# Mutations in a minibinder against a Catenulispora ABM domain-containing protein

The target was an ABM domain-containing protein from Catenulispora.

Target sequence: MSILSHARFTASEGQTESFERIIAELAARAIAEPGTLMYRFFRGTPGTYAVIEQYADAEAAQAHQAANADLLAQIDGCTKEVSITLHGPVGPEIREWAQQAPNVTLFEEPI

Starting binder sequence: GEEEEEEEEAARKLALRDAFVDRVMRRDDEAGEEEDISASTLFREAREDGLSAVAELGVVIALLEEQRRRRRARRAAR

Folding the sequences together gives this model.
């Protein structure tokens, strides 16, 4: 069962050029990952962004996170606010993270 | 000004991440084969060190993979 993620970012003041440069590199890496089925950023109102992600399974989602920990930390450094909604059977590690993170909402069970 | 303040905050966040990684790796080096650190423990410690959720997930997953890799290498060396 695939994993679907929707994240919304507000970039830090004065950091939108850095944010967009980093997400361009992240998106380029992500589309080359075997288990990453979709990875698309969208621009909203000024300074806001959304990403839509799809992974083949929990292992693929974890592989994406581990492979891009460097860029994700850089994005965090340019981000003032973030919210994340996850869908699907994410596995025990991502579930544990989501349960502890106040800005993450998790829906594991399909109907 | 404000832009400079934001750059300093970004650098602080990255420094927190690097310090967390260093601390975890030193503990793993000192513990040897007997102690695997659980995902639950790593996520709790990352939050206590002040990492945000976005920075925390990738870092912790990478650390768990590194812990697994080191254990395989130690077994192979015996």
């Amino acid at each position: 069962m695939s994993i679907l993620s929707h994240a919304r970012f507000t970039a830090s003041e004065g950091q939108t050029e850095s944010f967009e440069r980093i997400i361009a590199e992240l998106a380029a890496r992500a589309i080359a990952e075997p288990g990453t089925l979709m990875y698309r950023f969208f621009r909203g109102t000024p300074g806001t962004y959304a990403v839509i992600e799809q992974y083949a399974d929990a292992e693929a989602a974890q592989a994406h996170q581990a492979a891009n920990a460097d860029l994700l930390a850089q994005i965090d450094g340019c981000t003032k606010e973030v919210s994340i909604t996850l869908h699907g059977p994410v596995g025990p590690e991502i579930r544990e993270w989501a349960q502890q993170a106040p800005n993450v909402t998790l829906f594991e069970e399909p109907i | 000004g404000e832009e400079e303040e934001e750059e300093e905050e970004a650098a602080r966040k990255l420094a927190l991440r690097d310090a967390f990684v260093d601390r975890v790796m030193r503990r793993d080096d000192e513990a040897g084969e007997e102690e695997d650190i659980s995902a639950s423990t790593l996520f709790r410690e990352a939050r206590e060190d002040g990492l945000s959720a976005v920075a925390e997930l990738g870092v912790v997953i990478a650390l768990l993979e590194e812990q697994r890799r080191r254990r395989r290498a130690r077994r192979a060396a015996r």

All structures and outcomes were computed rather than measured, with each binding verdict drawn from the scoring of a predicted interface.

## Lys13Val + Leu14Val + Arg44Glu

The mutant Lys13Val + Leu14Val + Arg44Glu scored level with the starting design, which remained the template for further mutation. In binder helix 1, Val13 exchanged lysine's hydrogen bonds to the backbone of target Asp76 and Thr79 for added packing against Ala73 and Gly77, perhaps an even trade. Val14 retained little contact with target Ala73, while position 44, in helix 2, only grazed target Gln100 before and after.

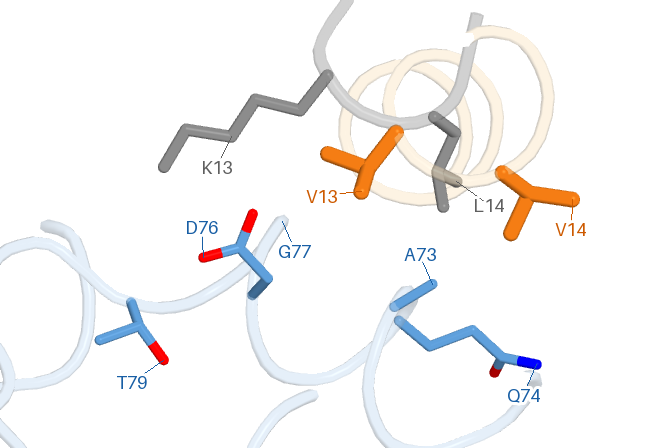
Lys13Val + Leu14Val near target Ala73, Asp76 and Thr79, with old side chains gray, new ones orange and target residues blue. Only one of the repeated predictions is pictured each time, with dashes for its possible hydrogen bonds; the description keeps to bonds found in a majority of the models.

## Ala10Ser + Lys13His + Ala53Val

Predicted binding was weaker with Ala10Ser + Lys13His + Ala53Val. Ser10 lost alanine's packing against target Gly77, and His13 hydrogen-bonded to target Asp76 but not Thr79. In helix 3, Val53 kept its hold on target Trp97 and reached Ala101 and Asn103. The helix 1 losses may have outweighed this gain, although no single mutation could be blamed.

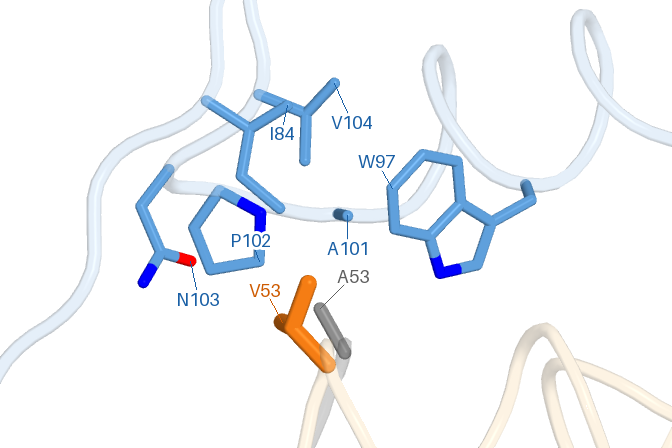
Ala53Val beside target Trp97, Ala101 and Asn103.

## Ala55Tyr

Ala55Tyr underperformed the template in silico. This helix 3 alanine had rested against target Asp76, and tyrosine added Leu72 and Ala73. However, binder Phe43, Ala53 and Val54 lost packing against target Glu93, Trp97 and Asp76, respectively, suggesting that the bulky ring disturbed the surrounding fit.

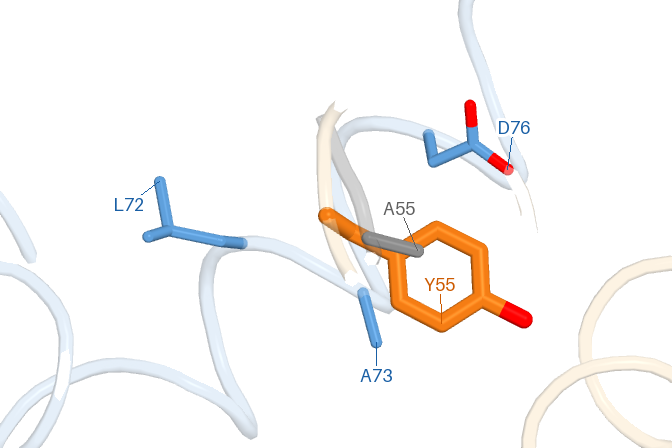
Ala55Tyr with target Leu72, Ala73 and Asp76.

## Lys13Gln

The Lys13Gln mutant scored below the template. Glutamine only brushed target Ala73 and Asp76. Shorter than lysine and uncharged, it supplied neither the original hydrogen bonds to the target backbone nor the packing seen with valine, which may explain the decline.

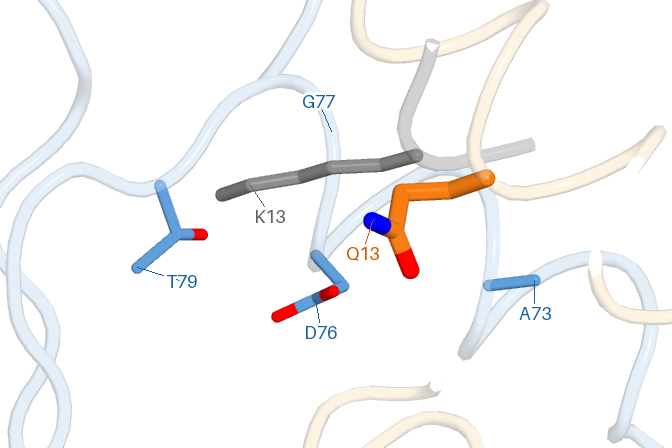
Lys13Gln near target Ala73, Asp76 and Thr79.

## Ile61Asn

Ile61Asn left predicted binding essentially unchanged and was not retained. In helix 3, isoleucine had lain against target Gln62, Ala66 and Glu93. Asparagine gave up Glu93 but hydrogen-bonded to target Gln62 and Gln65, so its amide apparently compensated for the lost nonpolar surface.

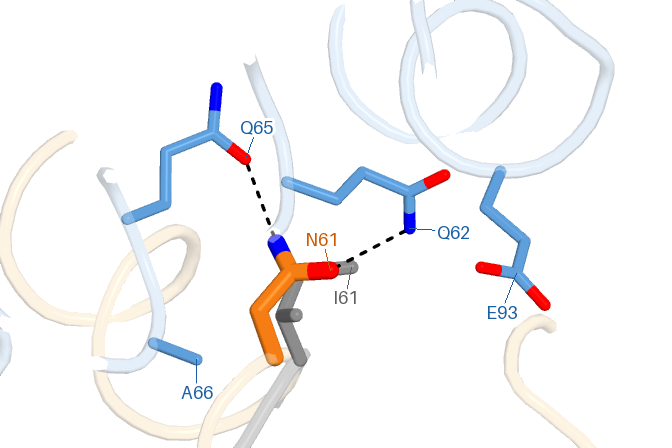
Ile61Asn among target Gln62, Gln65, Ala66 and Glu93.

## Leu57Asn

With Leu57Asn, predicted binding was far weaker. Leucine, in helix 3, had bridged Gln65 and Trp97 on separate target helices. The mutant could not be placed reliably, so its contacts were unknown, but a small polar amide would be expected to replace leucine poorly against an indole ring.

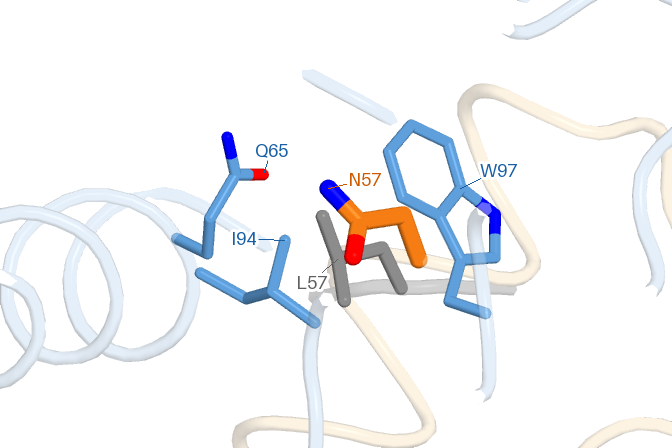
Leu57Asn with target Gln65, Ile94 and Trp97.

## Val59Met

Val59Met performed on a par with the template in silico and was set aside. Both side chains at this helix 3 position made only glancing contact with target Ala69, so methionine's extra length appeared to add nothing useful.

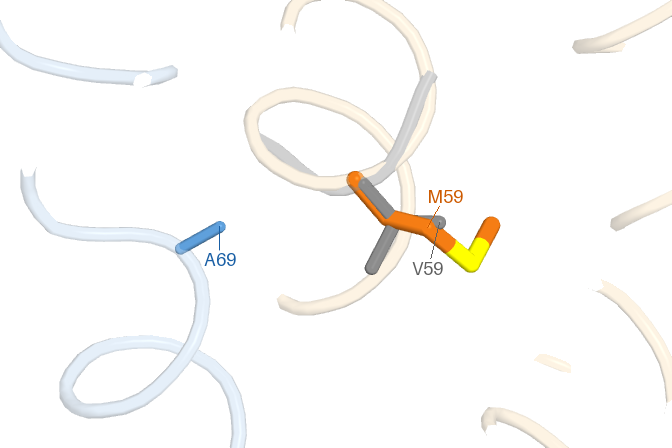
Val59Met beside target Ala69.

## Arg17Phe

Arg17Phe outperformed the template in silico and was carried forward. Arginine, in helix 1, had skimmed target Ala69, Asp70 and Ala73, whereas phenylalanine settled against Ala73, whose methyl group plausibly suited a nonpolar ring. Binder Arg47, Ala55 and Leu57 also gained packing against target Gln100, Ala73 and Ile94, respectively.

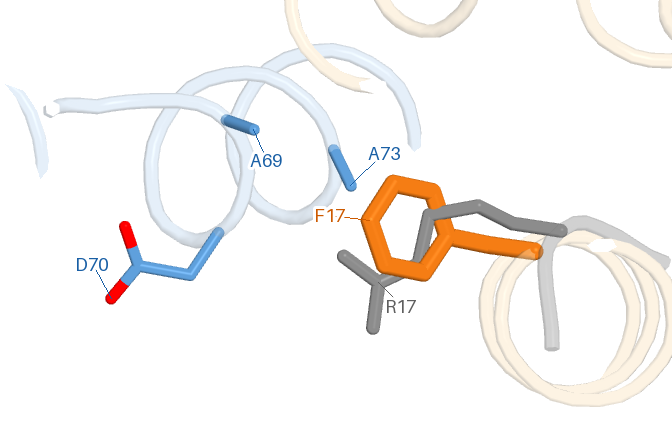
Arg17Phe near target Ala69, Asp70 and Ala73.

## Phe43Asn

Phe43Asn scored far below the new template. From helix 2, phenylalanine had covered target Glu93, Glu96 and Trp97, but asparagine reached only Trp97. The broad ring was probably needed to span both the indole and the aliphatic parts of the glutamates.

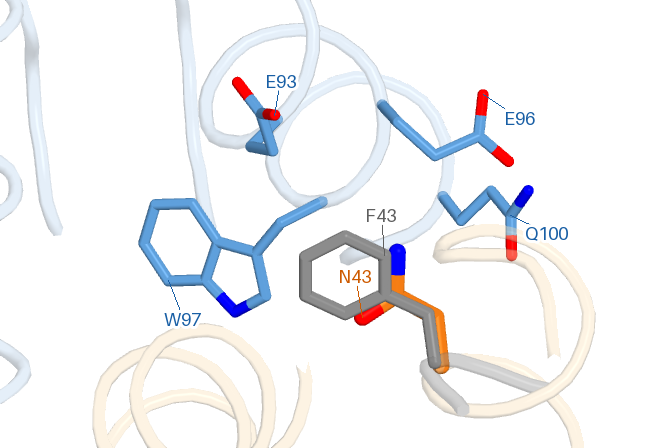
Phe43Asn facing target Glu93, Glu96 and Trp97.

## Val59Trp

Val59Trp greatly weakened predicted binding. Valine had scarcely touched target Ala69, and the mutant yielded no dependable model of the complex. Since flexible methionine had been tolerated, the large, rigid indole may simply have lacked room.

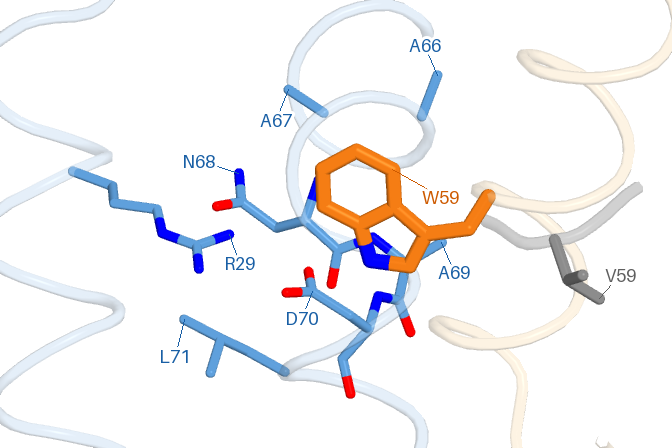
Val59Trp, overlaid on the template's pose, near target Ala66, Ala69 and Asp70.

## Phe17Arg + Ala55Val + Glu56Lys

The combination Phe17Arg + Ala55Val + Glu56Lys underperformed by a wide margin in silico. Arg17 still met target Ala73, but Val55 lost that contact, and Lys56 in helix 3 largely gave up glutamate's packing against target Trp97. A new salt bridge from binder Arg68 to target Glu93 did not compensate. Reversing Arg17Phe probably contributed, although the effects could not be separated.

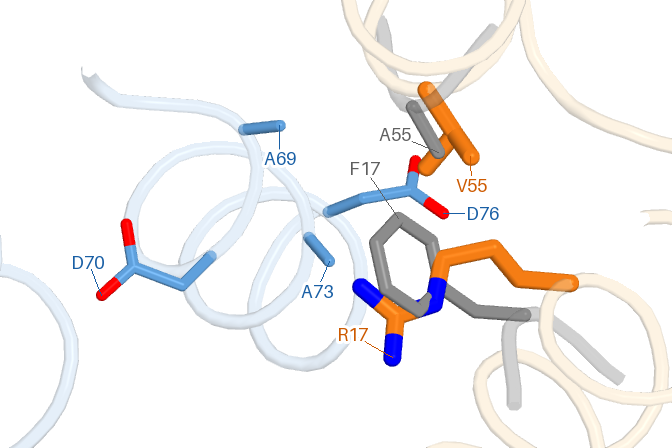
Phe17Arg + Ala55Val with target Ala69, Ala73 and Asp76.

## Arg47Ser + Ser52Val + Ala53Glu

Predicted binding was much weaker for Arg47Ser + Ser52Val + Ala53Glu, and its placement on the target was uncertain. In the template, Arg47 in helix 2 had leaned on target Gln100, loop residue Ser52 had hydrogen-bonded to target Asp76, and Ala53 had sat against target Trp97. Shortening the first, removing the second's hydroxyl or charging the third could each have been harmful.

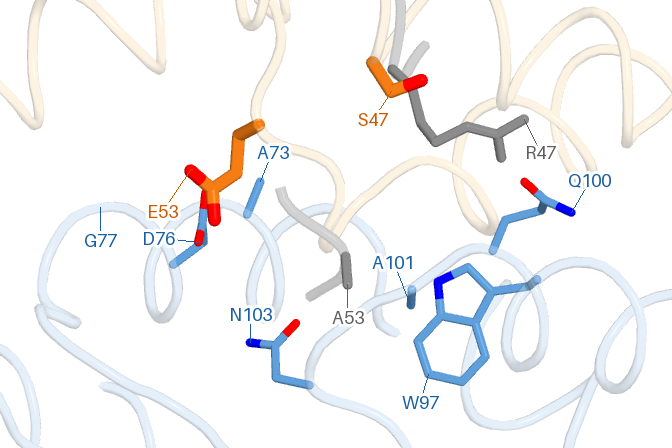
Arg47Ser + Ala53Glu, overlaid on the template's pose, near target Asp76, Trp97 and Gln100.

## Leu57Val

Leu57Val scored below the template. Valine still touched target Gln65 and Trp97 but fell short of Ile94, and the backbone hydrogen bond from binder Gly58 to target Gln65 disappeared. Together with Leu57Asn, this suggested that the site required reach as well as hydrophobicity.

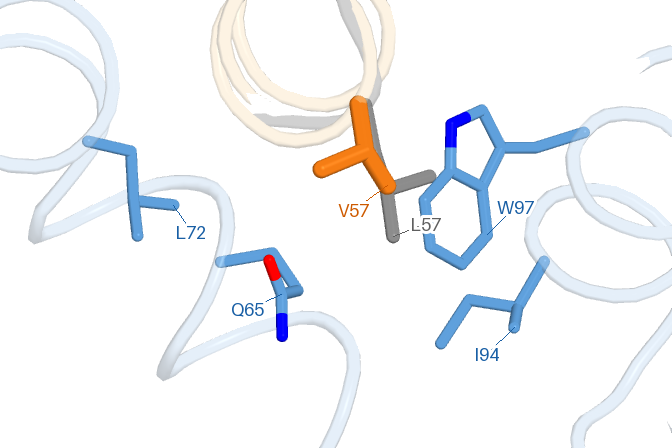
Leu57Val among target Gln65, Ile94 and Trp97.

## Gly58Ser

Gly58Ser made no appreciable difference to predicted binding, and the template kept glycine. Serine preserved the helix 3 backbone hydrogen bond to target Gln65 and added packing against Ala69 and Leu72. These gains may have been offset as binder Lys13, Ala55 and Leu57 each lost some packing.

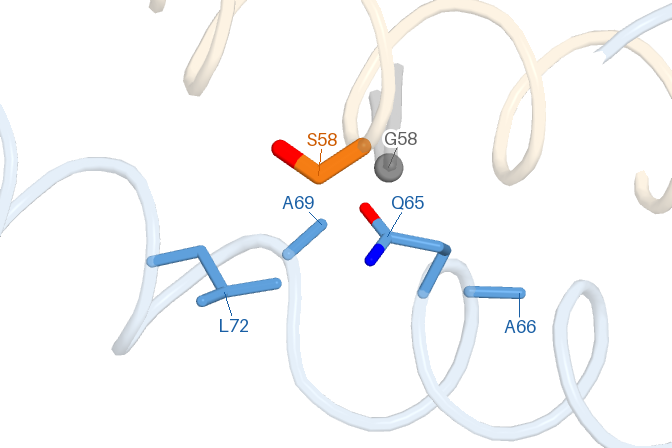
Gly58Ser near target Gln65, Ala69 and Leu72.

## Ile61Met

The Ile61Met mutant scored above the template and replaced it. Methionine kept isoleucine's contacts with target Gln62, Ala66 and Glu93 and added Gln65. Its long, flexible chain may have helped by engaging Gln65 without surrendering Glu93, as asparagine had done. Binder Phe17 also gained packing against target Ala69.

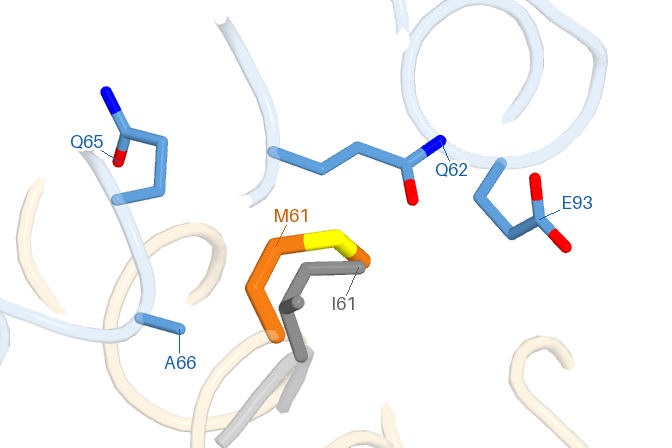
Ile61Met with target Gln62, Gln65, Ala66 and Glu93.

## Glu6Gly + Asp28Leu + Ala53Pro

Predicted binding was stronger with Glu6Gly + Asp28Leu + Ala53Pro, and all three were kept. In helix 1, Gly6 shed glutamate's packing against target Ser12 and Gln15, while position 28 had no consistent target contact in either form. Pro53 maintained the backbone hydrogen bond and packing with target Trp97 and added Ala101. Proline may also have stiffened the start of helix 3, but its contribution was not isolated.

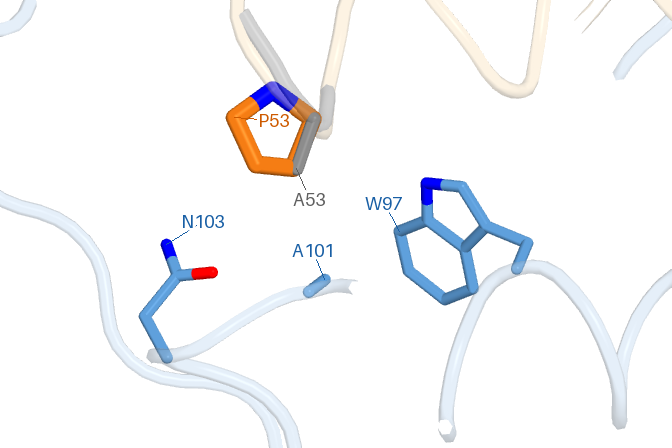
Ala53Pro beside target Trp97, Ala101 and Asn103.

## Glu6Gly + Arg17Phe + Asp28Leu + Ala53Pro + Ile61Met

The best design carried these five mutations and scored far above the starting binder, with a confidently predicted interface.

Final binder sequence: GEEEEGEEEAARKLALFDAFVDRVMRRLDEAGEEEDISASTLFREAREDGLSPVAELGVVMALLEEQRRRRRARRAAR

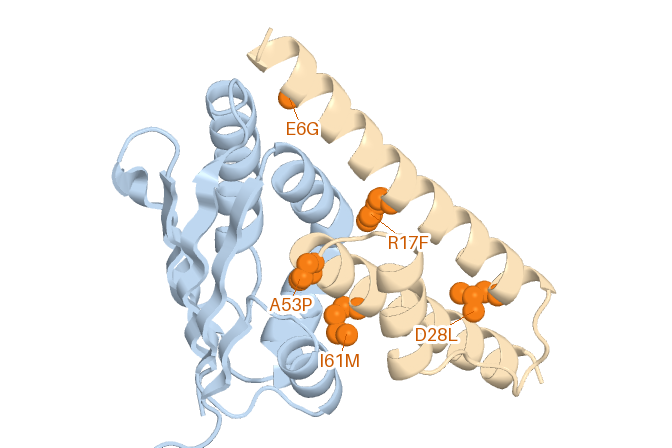
The final complex, with the target pale blue, the binder pale orange and mutated side chains as orange spheres.

The predictions favored hydrophobic packing around target Trp97, supplied by an aromatic ring at binder position 43 and leucine at 57. They also favored phenylalanine at 17, over target Ala69 and Ala73, and methionine at 61, spanning target Gln62, Gln65 and Glu93. Proline at 53 was supported only in combination. The best model retained hydrogen bonds from binder Lys13 to the backbone of target Asp76 and Thr79, from Ser52 to target Asp76, and from the backbone at 53 and 58 to target Trp97 and Gln65.

The models disfavored asparagine at binder positions 43 and 57, the shorter valine at 57, glutamine at 13, and bulky aromatics at 55 and 59. Extra contacts at one position were not enough to strengthen predicted binding, apparently because the rest of the interface also had to stay well seated.